The starting design is a nanobody of 113 residues with no settled position on its target, a response regulator from Leptospiraceae. All structures and binding outcomes here are predictions drawn from computed models of the interface, not measurements. Residues are numbered sequentially along each chain, without an antibody numbering scheme.

Target sequence: MKALLLVDDNDRYAAIMKEYFEEQGYTVDRAETAAEGLEMFRAHDPAHYPIVVTDVTMESQLAGISMLRKMRRRGYPGKIIIASTGFDVFGVIGLTRLLLRGLRIAYLIPKTTILARNFAFYPMSFFSRAQRNFVESGEEKQ

Starting binder: QVQLQESGGGLVQPGGSLRLSCAASGTSFLFFLMGWYRQAPGKERELVASIFAEDVTNYAESVEGRFTISRDNVKNTLYLQMNSLKPEDTAMYYCRDGAYDSWGQGTQVTVSS

Predicted starting complex, target first:
């Protein structure tokens, strides 16, 4: 059974995302802050969590970004997913991509879709190929 | 709105192989977390394997090393390659899209000695 690191200070979103991944066989380790998330990451081999899901605006707007940068510097090889309440699919994702360059973010998920239990993961390649989605070309590096 | 159709089941001898397919249609971009489940007669449905994106896989201990989950995003198809089949793998196999809580109708796999 594989583990997933979930970093989110909102108990409601965290509970819904935890249930979603646990039904698919993951053990979910939840941190409420970027500092706690980094401590959990450092407590294991860099490859321990194949997936990290995080909000980037927890205790500060930059705390999540700093955590992710430190994780990548320590050789984290897994997939990073950003969850945020501030996502407008086209405008905010575009701006977020500029701020997150070099972190190799795989997907973005608007938290409103989490509350609706209609989880919409938007691949970062979405903005580089005129709205291509993961279903049509999930093996592409865009 | 996602429709799922399983195929590829059948009767096979112990040690044999089968490849299950799950064709997905409908909304085109929500197949991130999909999985295969099975239900043997008189037993609870159990997770067999799941895949997130195209390459993050998770397996039940009873099938790890023998089964391989994969997907083809061009064909919108989820696969389960089943090798070294055992009688205890006999079950109805279902694919599931966790995003929509959608299930297929199932395909029967029977491994008889």
């Amino acid at each position: 059974m594989k583990a997933l690191l979930l970093v989110d200070d909102n108990d409601r979103y965290a509970a819904i995302m935890k249930e979603y991944f646990e039904e698919q066989g993951y053990t979910v380790d939840r941190a409420e802050t970027a500092a706690e998330g980094l401590e959990m990451f450092r407590a294991h081999d860099p490859a321990h969590y194949p997936i990290v899901v995080t909000d980037v605006t927890m205790e500060s707007q930059l705390a999540g970004i700093s955590m992710l940068r430190k994780m990548r510097r320590r050789g984290y090889p897994g997939k990073i997913i950003i969850a945020s309440t501030g996502f407008d699919v086209f405008g905010v994702i575009g701006l977020t991509r500029l701020l997150l360059r070099g972190l190799r973010i795989a997907y973005l998920i608007p938290k409103t879709t989490i509350l609706a239990r209609n989880f919409a993961f938007y691949p970062m390649s979405f903005f580089s190929r005129a709205q291509r989605n993961f279903v049509e070309s999930g093996e592409e590096k865009q | 709105q996602v429709q799922l159709q399983e195929s590829g089941g059948g009767l096979v001898q112990p040690g044999g192989s089968l490849r299950l397919s799950c064709a997905a249609s409908g909304t085109s971009f929500l197949f991130f977390l999909m999985g295969w489940y099975r239900q043997a007669p008189g037993k609870e449905r159990e997770l067999v394997a799941s895949i997130f994106a195209e390459d993050v896989t998770n397996y039940a201990e009873s099938v790890e090393g023998r089964f391989t989950i994969s997907r083809d995003n061009v064909k919108n198809t989820l696969y389960l390659q089943m090798n070294s089949l055992k009688p205890e793998d006999t079950a109805m196999y279902y694919c599931r899209d966790g995003a929509y809580d959608s299930w297929g109708q199932g395909t029967q796999v029977t491994v008889s000695s």

The first variant places three aromatic side chains in the binder's CDR2 loop through F52W, A53F and D55W. The old residues have no assignable partners. Compared with the starting design, which serves as the reference until something betters it, this is predicted to be the weaker binder. It too lacks a reliable placement, so the added aromatic surface seems insufficient to anchor it.

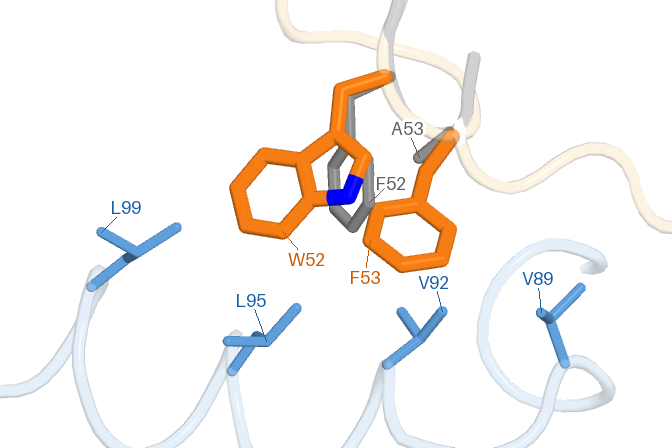
F52W and A53F near target V89, V92, L95 and L99, with old side chains in gray, new ones in orange and target residues in blue. The close-ups each come from a single predicted structure, whose polar contacts are dashed; the text follows the consensus of the predictions, so the two can differ.

N58Q lengthens a CDR2 amide, again without known partners, by one methylene group. In the model it performs worse than the reference. Its placement remains uncertain, leaving no contacts to explain why.

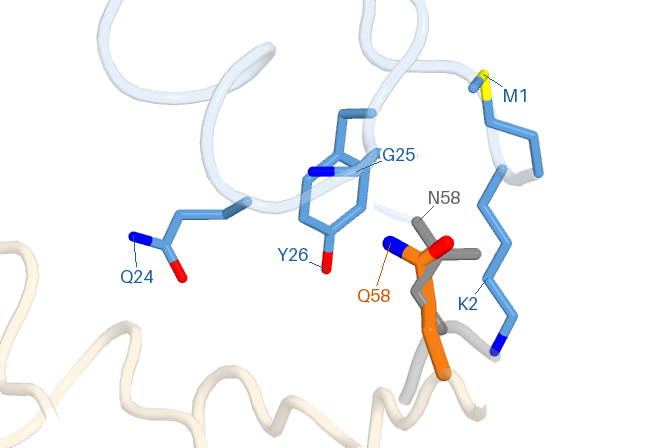
N58Q beside target K2, Q24, G25 and Y26.

L33F and F52H add a ring to CDR1 and make a CDR2 ring more polar, at positions whose contacts are undefined. After these substitutions, the predicted affinity is lower. No dependable arrangement emerges, and the two effects cannot be separated.

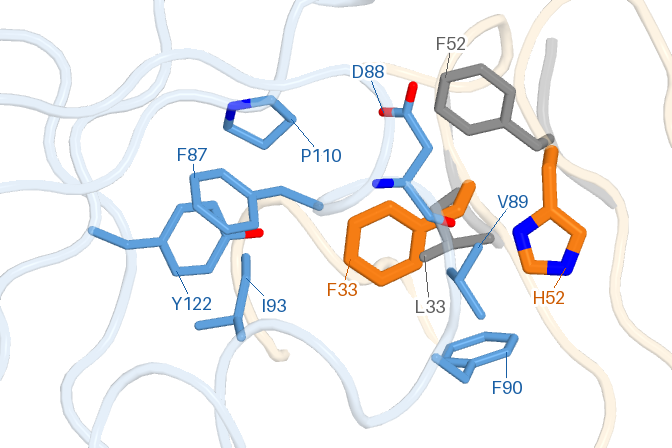
L33F and F52H with target F87, V89, F90 and Y122.

E54Y exchanges a CDR2 acid with no established partner for an aromatic residue. The change seems to hurt modelled binding. With the complex still ill defined, the cause is unclear.

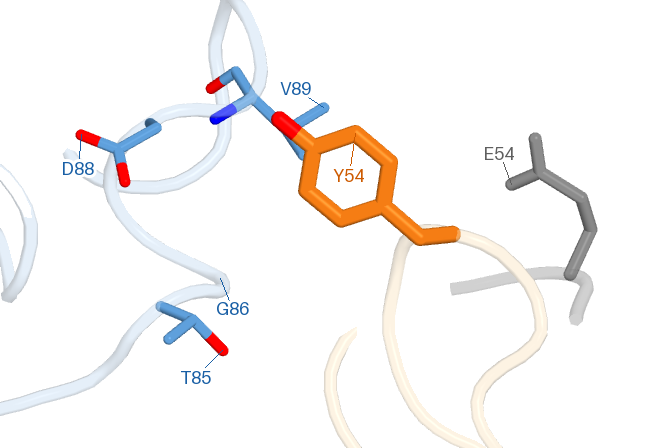
E54Y near target T85, G86, D88 and V89.

D101S replaces a CDR3 acid, likewise without an established partner, with a small, neutral residue. The computed outcome is a large improvement, and this variant becomes the reference. The nanobody now has a definite position, spanning the target helix that bears Y20, E23 and Q24 and the strands that bear I51, K79 and Y107. Yet binder S101 makes no lasting contact with the target. Removing the charge may ease an electrostatic penalty or alter the loop's shape, but the contacts do not settle the matter.

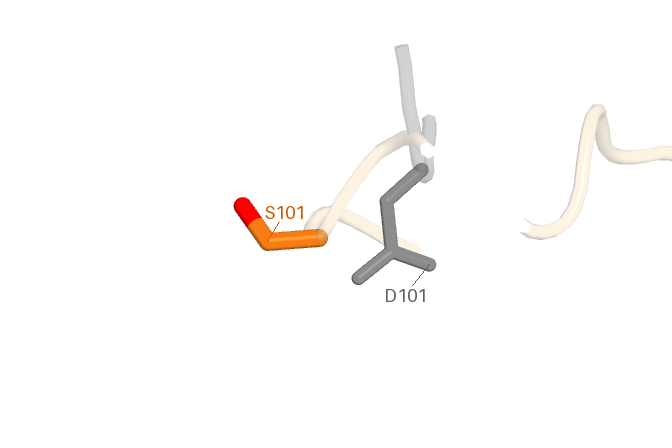
D101S, with no target residue near enough to draw.

A53G removes a CDR2 methyl group that rests against target Y107. Predicted binding stays about where it was, and the reference is kept. Glycine only grazes that tyrosine, and binder F52 loses contact with target K79. Meanwhile, binder L47 meets target M1, and the backbone of binder R96 forms a hydrogen bond to target Q24. These gains and losses may cancel.

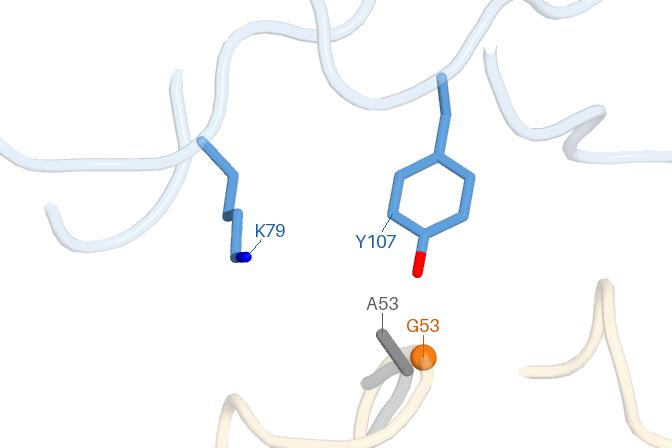
A53G beside target K79 and Y107.

The Y100H variant alters a CDR3 tyrosine that lies against target N118 and hydrogen-bonds to it. It is predicted to be neither clearly stronger nor weaker, and is not adopted. Histidine keeps the hydrogen bond but gives up the packing, which suggests that the larger ring contributes little.

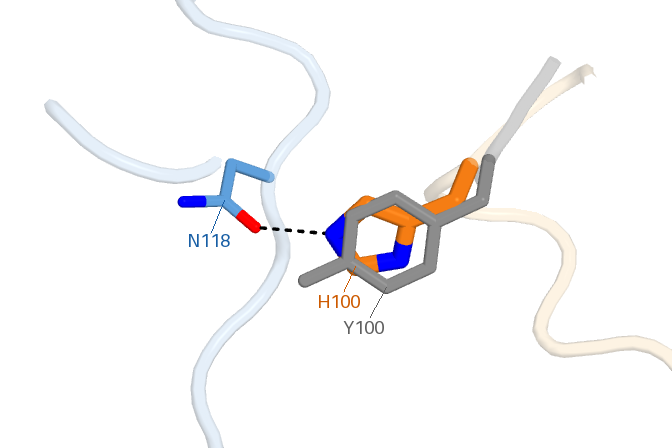
Y100H beside target N118.

G98S and Y100K replace that same tyrosine along with a CDR3 glycine that brushes target E23 and Q24. In the model, the pair performs about on par with the reference, which stays. Serine adds only a glancing touch on target Y20, while lysine preserves both the hydrogen bond and the packing at target N118. Binder position 100 appears to accept quite different side chains.

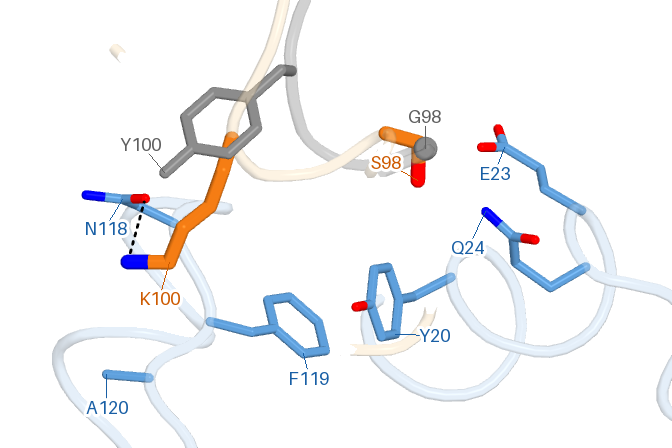
G98S and Y100K with target Y20, E23, Q24 and N118.

L33R and T57R introduce two arginines. In CDR1, L33 nestles against target Y20, F21 and Q24; in CDR2, T57 hydrogen-bonds through its backbone to target K2. After the substitutions, the expected affinity is far lower, and the binder loses its defined position. Burying a charge among aromatic rings is probably costly, and an arginine near target K2 could be repelled, but neither effect is isolated.

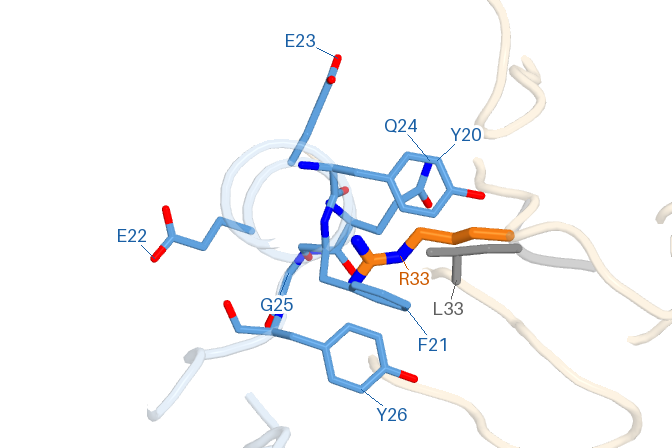
L33R with target Y20, F21, Q24 and Y26.

M34G, D55A and R96P alter all three loops. Binder M34 lightly touches target Q24, while binder D55 and R96 form salt bridges with target K79 and E23, respectively. The combination seems to hurt predicted binding severely, and no reliable placement survives. Both bridging charges are gone, though the damage could also come from glycine loosening CDR1 or proline constraining the base of CDR3.

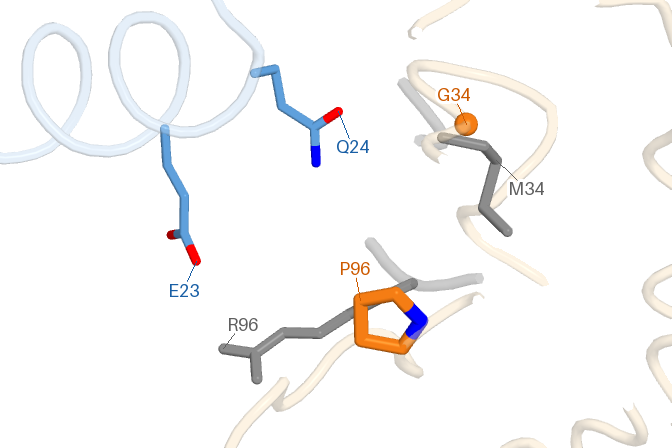
R96P and M34G near target E23 and Q24.

T57E puts an acid at the CDR2 position whose backbone bonds to target K2. The computed outcome is essentially no change, so threonine is retained. Glutamate makes the same backbone hydrogen bond and gains no salt bridge with the lysine. A main-chain interaction can plausibly outlast a change of side chain, provided the binder stays in place.

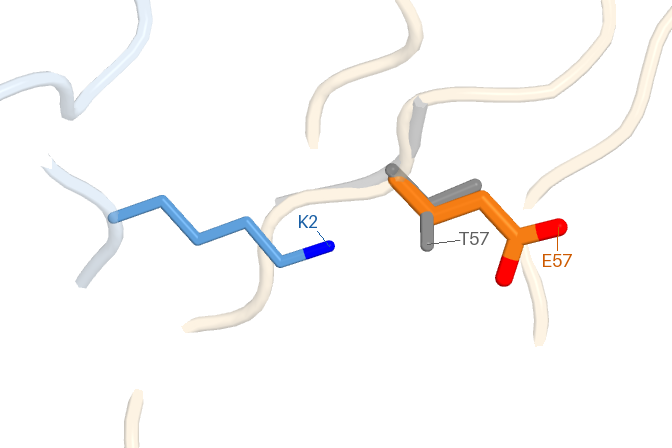
T57E beside target K2.

L33V, F52Q and G98A come together. Binder L33 and G98 both face the target helix around Q24, while binder F52 sits among target I51, K79, I81, Y107 and F121. Here modelled binding gets much worse, and the complex becomes uncertain. Polar glutamine is probably a poor substitute for a phenyl ring in that largely hydrophobic patch, although the shorter valine and the added alanine methyl may share the blame.

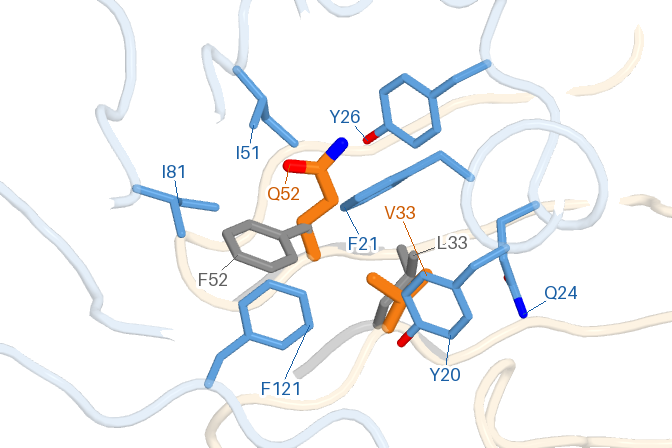
F52Q and L33V with target Y20, F21, I51, I81 and F121.

Another variant combines F52R, in that same patch, with Y100M, at the tyrosine bonded to target N118. It is predicted to be by far the weaker binder, with no dependable position. Since binder position 100 has tolerated other replacements, the charge entering the hydrophobic patch is the likelier cause, though methionine is not tested alone.

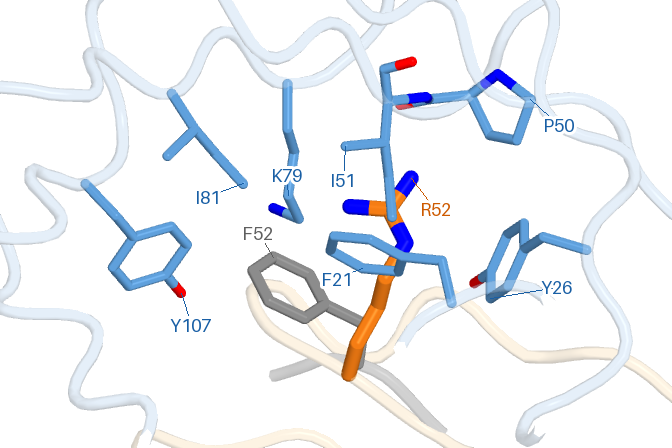
F52R among target I51, K79, I81 and Y107.

G35S, S50Y and R96K all face the target helix. Binder G35 skims target Q24, binder S50 presses against that glutamine and hydrogen-bonds to its backbone, and binder R96 pairs with target E23. In the model, this variant performs far worse than the reference and cannot be placed with confidence. Tyrosine may be too bulky for the serine's niche, and lysine, though still positive, may not reproduce arginine's geometry. The individual costs are unknown.

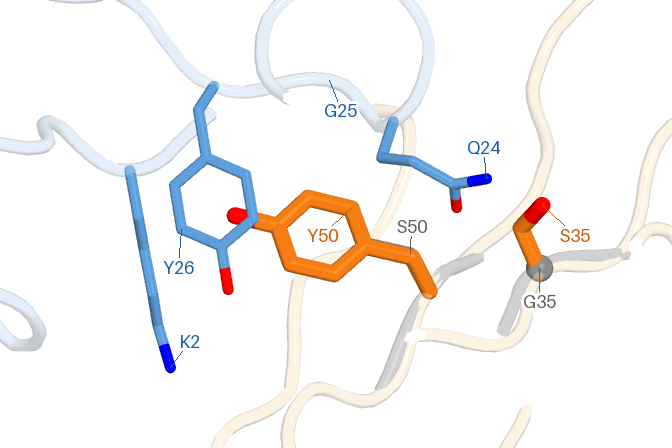
S50Y and G35S near target K2, Q24, G25 and Y26.

F32L and F52S remove two rings, one in CDR1 that lies on target Y107 and F121, and one in CDR2 that shares those partners within the hydrophobic patch. Afterward, the predicted affinity is much lower and the binder has no settled position. Lost nonpolar packing is a reasonable explanation, consistent with the other replacements of F52 in this reference, though each comes with additional substitutions.

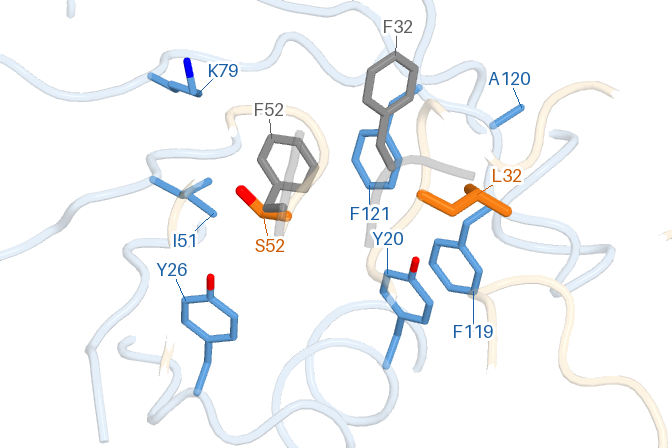
F52S and F32L with target Y26, I51, K79 and F121.

L33F enlarges the leucine lying against target Y20, F21 and Q24, while A99N puts an amide in place of a CDR3 alanine that contacts target Y20 and F119. The pair seems to help predicted binding, and both substitutions enter the reference. Binder F33 keeps the leucine's partners and also reaches target Y26, I51 and F121. Binder N99 lies against target N118 and F119, hydrogen-bonding to the former and to the backbone of the latter, while binder F52 lets go of target K79.

Fuller aromatic packing and the new hydrogen bonds may both contribute. The earlier appearance of L33F, alongside F52H in a binder with no defined position, presumably offers the ring no such setting.

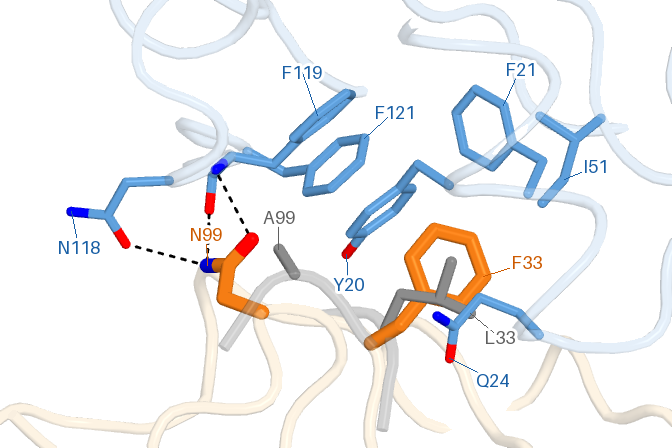
L33F and A99N with target Y20, F21, I51, N118, F119 and F121.

S28T, A53G and Y100S alter the margins of the interface. In the current reference, S28 in CDR1 and Y100 in CDR3 have no persistent partners, and A53 only grazes target Y107. The computed outcome is an improvement, and all three are carried forward. Binder T28 and S100 remain free of steady contacts, G53 keeps the same light touch, and F33 no longer meets target I51. These contacts do not explain the gain. Loop conformation may matter, but no single substitution can be credited, and A53G alone makes little difference in the previous reference.

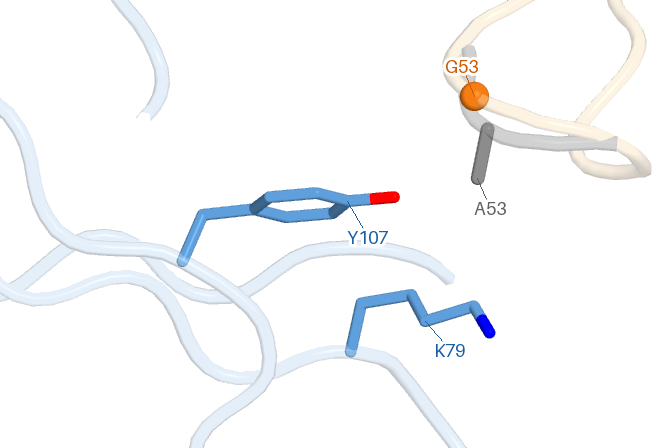
A53G with target K79 and Y107.

F33H puts a smaller, more polar ring in place of the one lying among target Y20, F21, Q24, Y26 and F121. Predicted binding gets worse, and phenylalanine stays. Histidine holds on to target Y20, F21 and Q24 but loses Y26 and F121. Because the substitution is made alone, it supports the inference that this site favors a hydrophobic ring able to span the aromatic cluster.

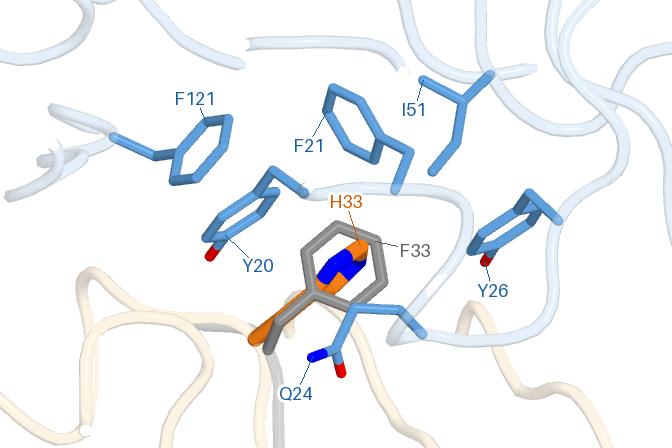
F33H among target Y20, F21, Q24, Y26 and F121.

The best design overall carries S28T, L33F, A53G, A99N, Y100S and D101S. It has a confidently modelled interface and is predicted to bind far better than the starting nanobody.

Final binder: QVQLQESGGGLVQPGGSLRLSCAASGTTFLFFFMGWYRQAPGKERELVASIFGEDVTNYAESVEGRFTISRDNVKNTLYLQMNSLKPEDTAMYYCRDGNSSSWGQGTQVTVSS

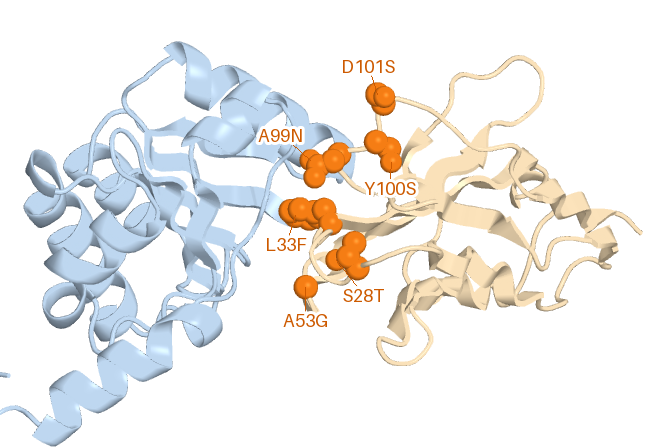
The whole final complex, with the target in pale blue, the binder in pale orange and side chains that differ from the start as orange spheres.

Against this target, the predictions favor a binder with an aromatic center. Binder F33 spans target Y20, F21, Q24, Y26 and F121; binder F52 covers target I51, I81, Y107 and F121; and binder F32 rests on target Y107, F121 and P123. The case for phenylalanine is most direct at position 33, since the other two change only in combinations.

Around that center, the models favor matched polar groups: an acid at binder position 55 for target K79, arginine at 96 for target E23, a small serine at 50 for target Q24, and asparagine at 99 for target N118 and F119. Binder N58 and framework Y37 add hydrogen bonds to the target's main chain. Binder positions 53, 57, 98 and 100 allow some variation, while position 101 strongly prefers serine to aspartate despite having no steady contact. The changes to avoid, judging mostly from combined substitutions, are those that put polar or charged side chains into the aromatic center, crowd the small residues facing target Q24, or strip away the flanking salt bridges.